A minibinder at the surface of a Leptonema illini DinB-like protein

The starting design is a 69-residue minibinder that rests two helices and their connecting loop against a DinB-like domain-containing protein from Leptonema illini. All structures and outcomes described here are computed predictions, plausible but untested by experiment.

Target sequence: MSAKPEISAFLALSHSDLTGAYTSGISKIHPGLADLTEEKADRTFEGAAGAWSCRMLLGHLLDAEMAFVHRMRRAVAEERPAFTVWQEDDFIDKGLYRSASIDETMQALRSLRNWTGSWLKSLAGEEFSRVGLHPQRGEQTVHTILSYCTWHLEHHAHFLDEKMKRLI

Starting design: MTEAERLKKEMFGIFRALIKALRRKGIPDPDDYSTDTGYADLAEIIKGMTVEELKELKAELEAALKKYQ

Structure prediction before any mutation:
């Protein structure tokens, strides 16, 4: 059971507590995803569970994670880098997740968060104030980017739970 | 398929196109939503609407899409 999280709760955390929330957040993804048949993994929905299949939504989580992690690393390494954005429906439309293994996607997401979490624990506190430039939101600190990354996974974990309820 | 079901499917298609158009213009913030979440919101809004209400909302979505394309 997952409630929809509020972004403000993550923004308010210390960088140490936020890093802990980030690293533990992977456990919010429904463990039953690994046991779905191909038909159930690809079943689309209407209504409160959203529209995307579990395979699509999980793939989106991995692509979003890659983007968030890269933004944080660039903000630390570069001076005020300009971030790019993407349209997630373009990824859906091109079928980028059509053949994705749920198990491999989960392993990649878990590995990336473990790798990134170790890095975040090593950062000097002042590095969390370094910024990059989002084309719509303006300056984002590493702390802000991490807050949204942590929130984003938990937000979608709620929708994965809603999809799973309709499949089992 | 009922007329209501057909109208709902058409509206989801229009809604998806509208979200893509708005995001190209920087609206809404892509970090806050996916279209997956947006579909859930639309489904809640149209829950229980009559065919006439669905036709009205569909026309509003079409006009918005035309405005932002």
């Amino acid at each position: 059971m997952s409630a929809k999280p509020e972004i403000s709760a993550f923004l308010a955390l210390s960088h140490s507590d936020l890093t802990g929330a980030y690293t533990s957040g992977i456990s919010k993804i429904h463990p039953g995803l690994a046991d779905l048949t191909e038909e159930k993994a690809d079943r689309t929905f209407e209504g409160a569970a959203g529209a995307w299949s579990c395979r699509m939504l999980l793939g989106h989580l991995l692509d979003a994670e890659m983007a968030f992690v890269h933004r944080m690393r660039r903000a630390v390494a570069e001076e005020r880098p300009a971030f790019t954005v993407w349209q997630e429906d373009d990824f859906i439309d091109k079928g980028l997740y059509r053949s994705a293994s749920i198990d491999e996607t989960m392993q990649a997401l878990r590995s990336l968060r473990n790798w990134t979490g170790s890095w975040l624990k090593s950062l000097a506190g002042e590095e969390f104030s370094r910024v990059g430039l989002h084309p719509q939101r303006g300056e984002q600190t590493v702390h802000t980017i991490l807050s949204y990354c942590t929130w984003h996974l938990e937000h979608h974990a709620h929708f994965l739970d809603e999809k799973m309820k309709r499949l089992i | 398929m009922t007329e209501a079901e057909r109208l709902k499917k058409e509206m989801f298609g229009i809604f998806r196109a509208l979200i893509k158009a708005l995001r190209r213009k920087g609206i809404p913030d892509p970090d806050d939503y996916s279209t997956d979440t947006g579909y859930a919101d639309l489904a809640e809004i149209i829950k229980g609407m009559t065919v006439e209400e669905l036709k009205e909302l569909k026309a509003e979505l079409e006009a918005a899409l035309k405005k932002y394309q």

On the binder's first helix, Arg16, Lys20 and Arg23 face an acidic target patch formed by Glu88, Asp89, Asp90 and Asp93. The connecting loop reaches target Arg137, while the second helix lies against the target's Gly47 to Trp52 loop and nearby Phe159. Each mutant is made from, and compared with, the best design so far, called the working design.

The first mutant, Arg16→Glu/Lys20→Asn, replaces two residues that form salt bridges with target Asp89 and Asp93. The predicted consequence is weakened binding. No reliable pose emerges, plausibly because two positive charges are lost and a negative one now faces the acidic patch.

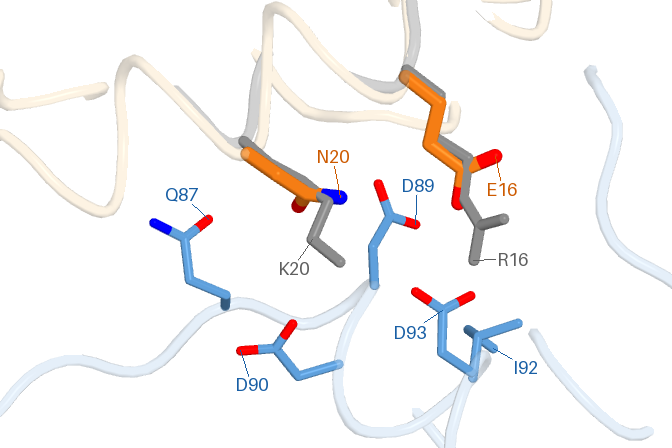
Arg16→Glu/Lys20→Asn overlaid on the earlier pose near target Asp89 and Asp93, with old side chains gray, new ones orange and target residues blue. In every panel, a dashed line is a polar contact in that particular model; the text follows the consensus of the predictions, so the two can differ.

Asp36→Val/Tyr39→Ile alters the second helix. Binder Asp36 hydrogen-bonds to the target backbone at Ala51 and Trp52 and pairs with target Lys163, while Tyr39 rests on target Gly50 and Ala51. Owing to these mutations, the complex is expected to weaken. Its arrangement is uncertain, but valine's side chain cannot supply the aspartate's polar bonds.

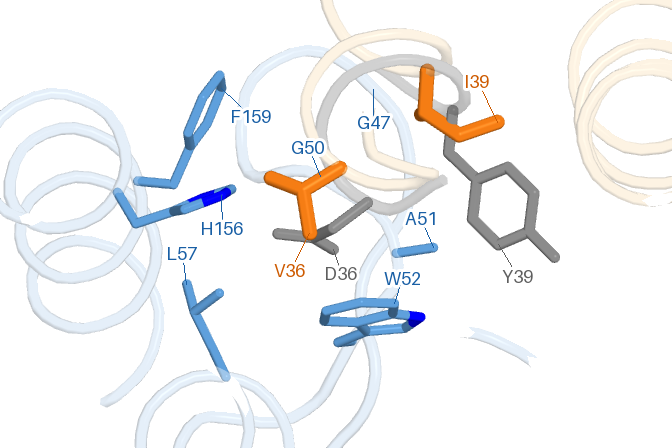
Asp36→Val/Tyr39→Ile beside target Gly50, Ala51 and Trp52.

In Lys20→Arg/Arg24→Leu, the outgoing lysine bridges to target Asp90 and Asp93, whereas the outgoing arginine only grazes the patch. With this pair swapped in, predicted binding stays about the same, and the pair is not kept. Arg20 lies against target Gln87 and still pairs with Asp90, so the conserved charge probably suffices.

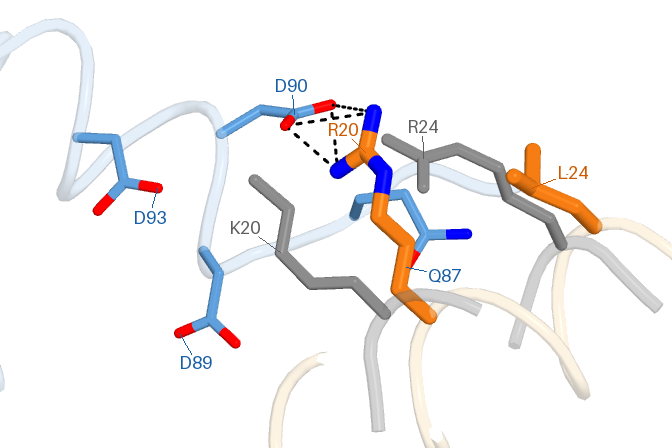
Lys20→Arg/Arg24→Leu near target Gln87, Asp90 and Asp93.

Lys20→Gln/Asp29→Pro/Thr35→Tyr/Ala40→Gly changes that same lysine, a peripheral loop residue, a threonine bonded to target Glu88 and Asp89, and an alanine against target Ala48 and Phe159. The computed verdict is reduced binding, with no dependable pose. Lost charge, crowding by tyrosine and a helix loosened by glycine could each contribute.

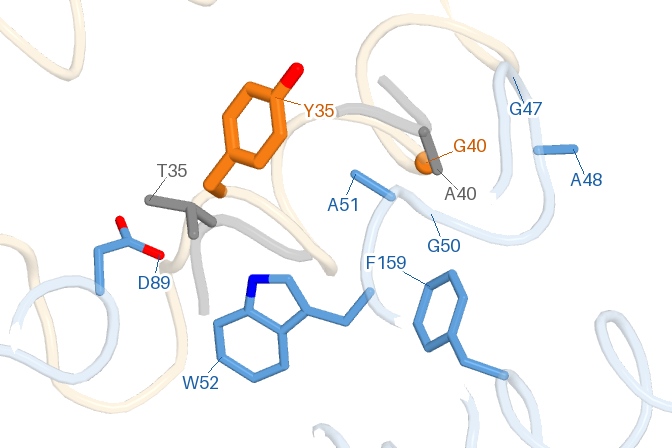
Thr35→Tyr/Ala40→Gly among target Ala48, Trp52, Asp89 and Phe159.

Asp32→Glu/Asp36→Met lengthens the partner of target Arg137 and replaces the aspartate that holds the target loop's backbone. As a consequence, modelled binding weakens. The binder cannot be placed with confidence, perhaps because methionine cannot reproduce those backbone bonds.

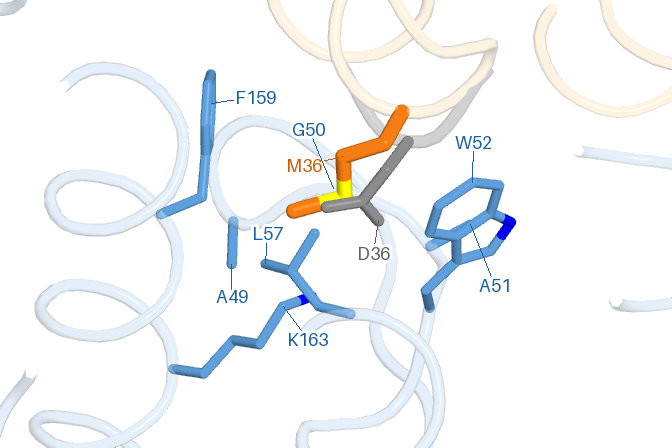
Asp36→Met beside target Ala51, Trp52 and Lys163.

Arg23→Lys/Arg24→Lys/Asp36→Asn/Thr37→Phe revisits binder positions 24 and 36, and also changes the arginine paired with target Glu88 and the threonine hydrogen-bonded to target His155. Owing to this set, the predicted complex weakens. No clear pose results, leaving the lost charge at 36 and added bulk at 37 as possible causes.

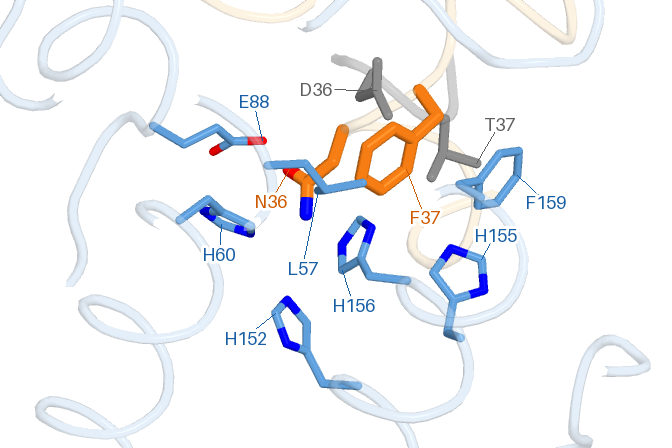
Asp36→Asn/Thr37→Phe overlaid on the earlier pose near target His155, His156 and Phe159.

Asp32→Glu/Thr37→Asp changes the partners of target Arg137 and His155, respectively. Swap these in and the binder ends up far stronger in the prediction, becoming the working design. Glu32 lies against target Tyr148 and Trp151, while Asp37 keeps the histidine bond and adds a salt bridge to target Lys4. Longer reach and a new charge pair probably outweigh some lost first-helix contacts, though their shares cannot be separated.

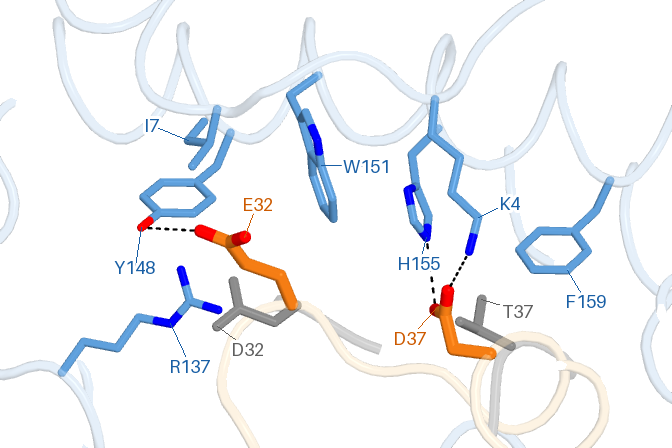
Asp32→Glu/Thr37→Asp with target Lys4, Tyr148, Trp151 and His155.

Arg24→Lys/Lys47→Glu involves two residues with no persistent target contact. The verdict is reduced predicted binding. Lys24 gains a salt bridge to target Asp90, Glu47 stays clear of the interface, and binder Glu32 leaves target Tyr148. These contacts do not readily explain the decline.

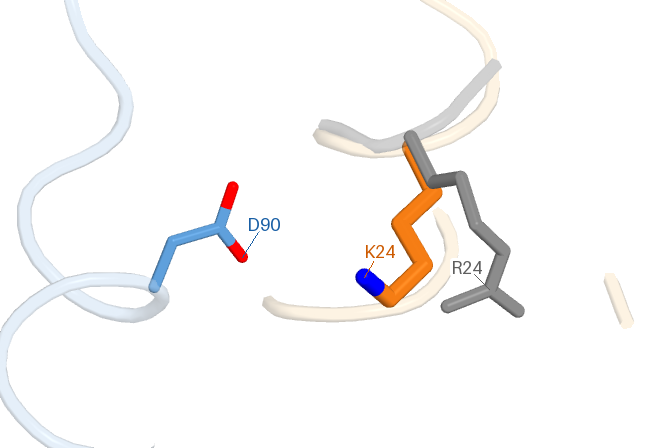
Arg24→Lys beside target Asp90.

Ile19→Leu/Asp37→Pro changes a residue outside the interface and the aspartate bound to target Lys4 and His155. The expected consequence is greatly weakened binding. Proline touches target His155, His156 and Phe159 but makes neither polar bond, and binder Glu32 loses its aromatic neighbours. Packing alone seems a poor substitute for the carboxylate.

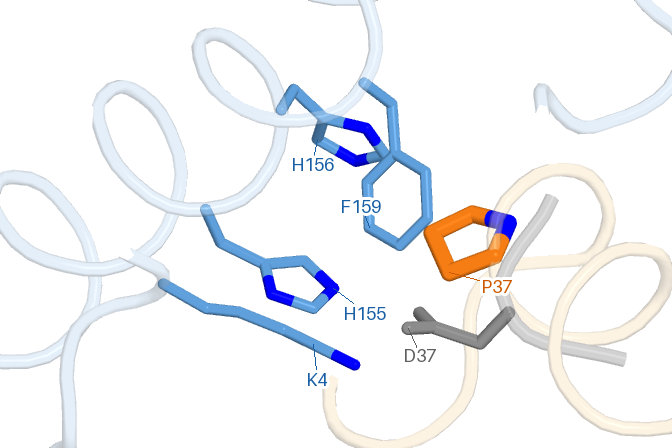
Asp37→Pro with target Lys4, His155, His156 and Phe159.

Arg23→Met/Lys25→Asn/Asp36→Gln/Tyr39→Met replaces an arginine paired with target Glu88 and Asp89, a lysine away from the interface, and two residues on the target loop. Owing to these changes, the modelled complex weakens. Gln36 keeps the backbone hydrogen bonds and Met39 some packing, but the salt bridges from positions 23 and 36 vanish, suggesting that charge matters too.

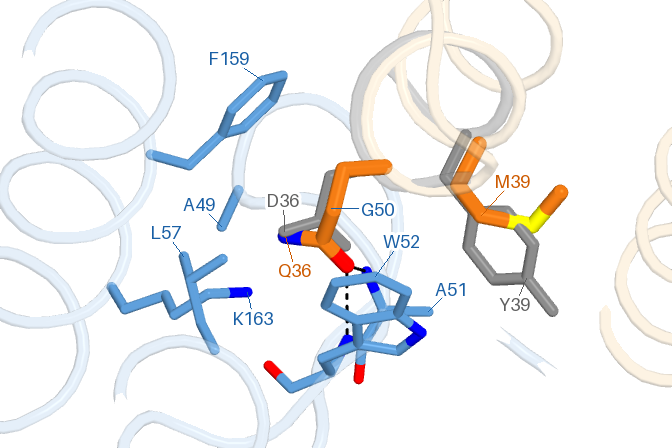
Asp36→Gln/Tyr39→Met beside target Gly50, Ala51, Trp52 and Lys163.

In Asp31→Asn/Glu32→Ala, the aspartate only brushes target Arg137, while the glutamate rests on target Tyr148 and Trp151. With both swapped, the design ends up a much weaker predicted binder. Asn31 reaches target Trp86, but Ala32 scarcely meets the target. Shortening this side chain and removing two negative charges near an arginine may both be costly.

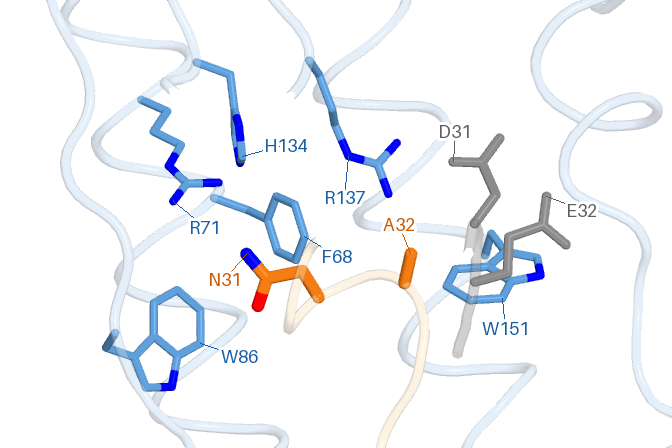
Asp31→Asn/Glu32→Ala near target Trp86, Arg137 and Trp151, with the old binder overlaid on the new pose.

Phe12→Arg/Asp36→Met replaces a ring lying on target Glu46 and Gly47, along with the backbone-binding aspartate. The modelled verdict is reduced binding. Arg12 pairs with target Glu46, and Met36 packs against the target without the hydrogen bonds or the Lys163 bridge. The new charge pair apparently cannot offset the losses.

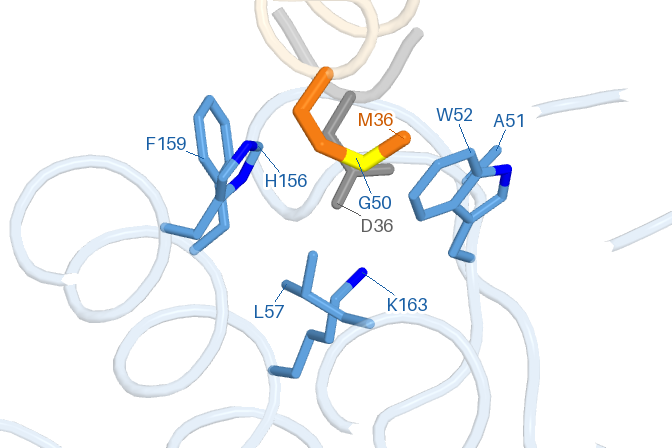
Asp36→Met among target Trp52, His156, Phe159 and Lys163.

Lys20→Arg/Asp31→Glu conserves charge at a lysine paired with target Asp93 and an aspartate just within reach of target Arg137. The predicted consequence is strengthened binding, and this becomes the working design. Arg20 keeps the Asp93 bridge, while Glu31 pairs with target Arg71 and Arg137 and hydrogen-bonds to His134. Glutamate's extra reach is a plausible explanation, although neither mutation is tested alone.

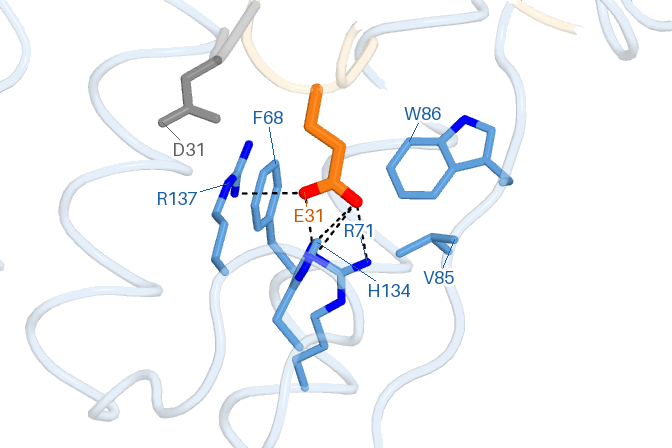
Asp31→Glu near target Arg71, His134 and Arg137, with the old binder overlaid on the new pose.

Glu31→Asp/Asp36→Asn/Asp37→Glu/Tyr39→Phe makes conservative changes to the partners of target Arg71, Lys163, Lys4 and Glu46, respectively. Owing to the combination, the complex is predicted to weaken sharply. No trustworthy pose remains, which suggests that exact length and charge matter among these acids without showing where.

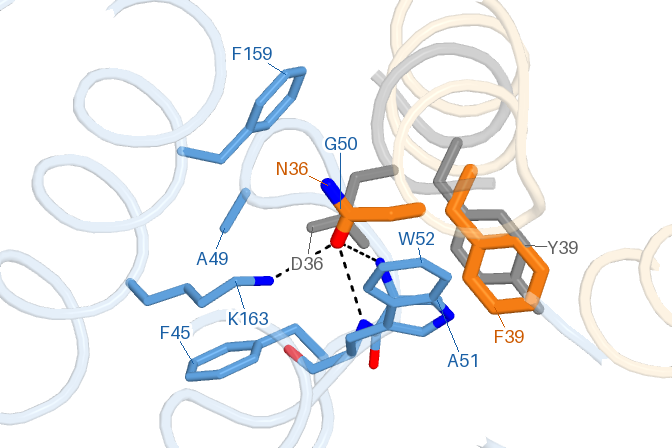
Asp36→Asn/Tyr39→Phe beside target Gly50, Ala51, Trp52 and Lys163.

Lys9→Thr/Arg23→Lys/Arg24→Lys/Pro28→Val changes a lysine paired with target Glu46, an arginine paired with target Glu88 and Asp89, and two residues lacking stable contacts. Swapping these in yields a stronger predicted binder, which is carried forward. Thr9 packs against and hydrogen-bonds to target Glu46, Lys23 keeps the Glu88 bridge, and Lys24 and Val28 make only glancing contact. A new backbone hydrogen bond between binder Ala40 and target Gly47 suggests a closer fit along the target loop.

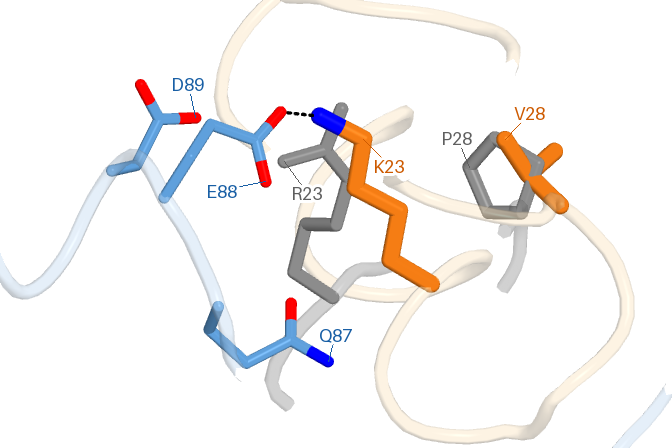
Arg23→Lys/Pro28→Val with target Gln87, Glu88 and Asp89.

Arg16→Tyr/Ser34→Asn replaces an arginine bridging to target Asp89 and Asp93 and a serine against target Trp52. The computed verdict is greatly reduced binding. Tyr16 merely skims Asp93, Asn34 hydrogen-bonds to target His156, and the backbone bond from binder Ala40 disappears. Lost charge pairing and a disturbed fit at the loop may both contribute.

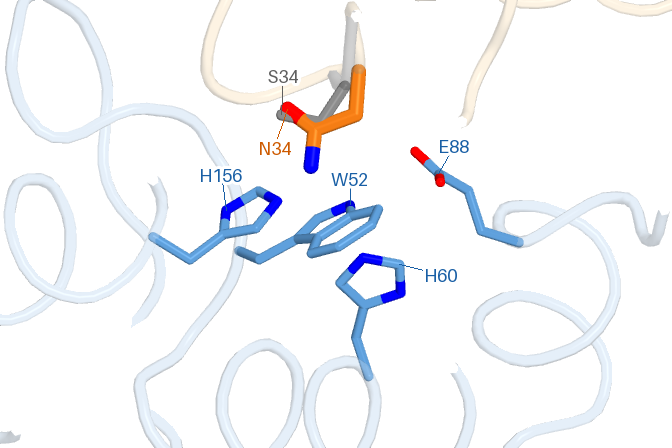
Ser34→Asn among target Trp52, His60, Glu88 and His156.

Asp37→Ser/Tyr39→Leu changes the partner of target Lys4 and His155 and the ring covering target Glu46, Gly50 and Ala51. The consequence is much weaker predicted binding. Ser37 retains only target Phe159 and Leu39 only target Ala51, while binder Thr9 loses its hold on Glu46. The smaller side chains probably sacrifice both polar bonding and coverage.

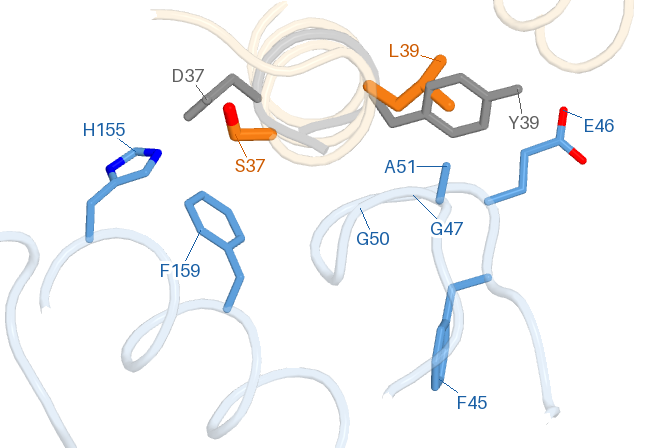
Asp37→Ser/Tyr39→Leu near target Glu46, Ala51, His155 and Phe159.

The best design overall therefore carries Lys9→Thr/Lys20→Arg/Arg23→Lys/Arg24→Lys/Pro28→Val/Asp31→Glu/Asp32→Glu/Thr37→Asp. It is predicted to bind far better than the starting design, with a confidently modelled interface.

Final design: MTEAERLKTEMFGIFRALIRALKKKGIVDPEEYSTDDGYADLAEIIKGMTVEELKELKAELEAALKKYQ

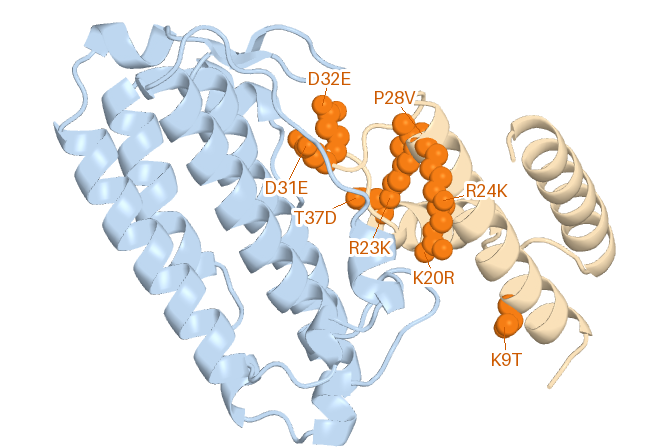
The final complex, with the target pale blue, the binder pale orange and side chains that differ from the start as orange spheres.

The predictions favor a binder with distinct basic and acidic regions. On the first helix, they favor arginine at 16 and arginine or lysine at 20 and 23, facing target Glu88, Asp89 and Asp93. In the connecting loop, they favor glutamates at 31 and 32, long enough to reach target Arg71, His134, Arg137 and Tyr148. On the second helix, they favor aspartate at 36, for the target loop's backbone and Lys163, and at 37, for target Lys4 and His155. Around these charges, the binder's aromatic Phe12 and Tyr39 and small Thr9, Ser34, Thr35, Ala40 and Ala43 fit along the target loop from Glu46 to Trp52.

The predictions disfavor removing the positive charge at binder position 16, neutralizing 31 and 32, or replacing Asp36, Asp37 or Tyr39, even with close relatives. Because every mutant combines mutations, these preferences are inferred from groups of changes. The most often repeated concerns Asp36, where every mutant carrying valine, methionine, asparagine or glutamine is predicted to bind more weakly.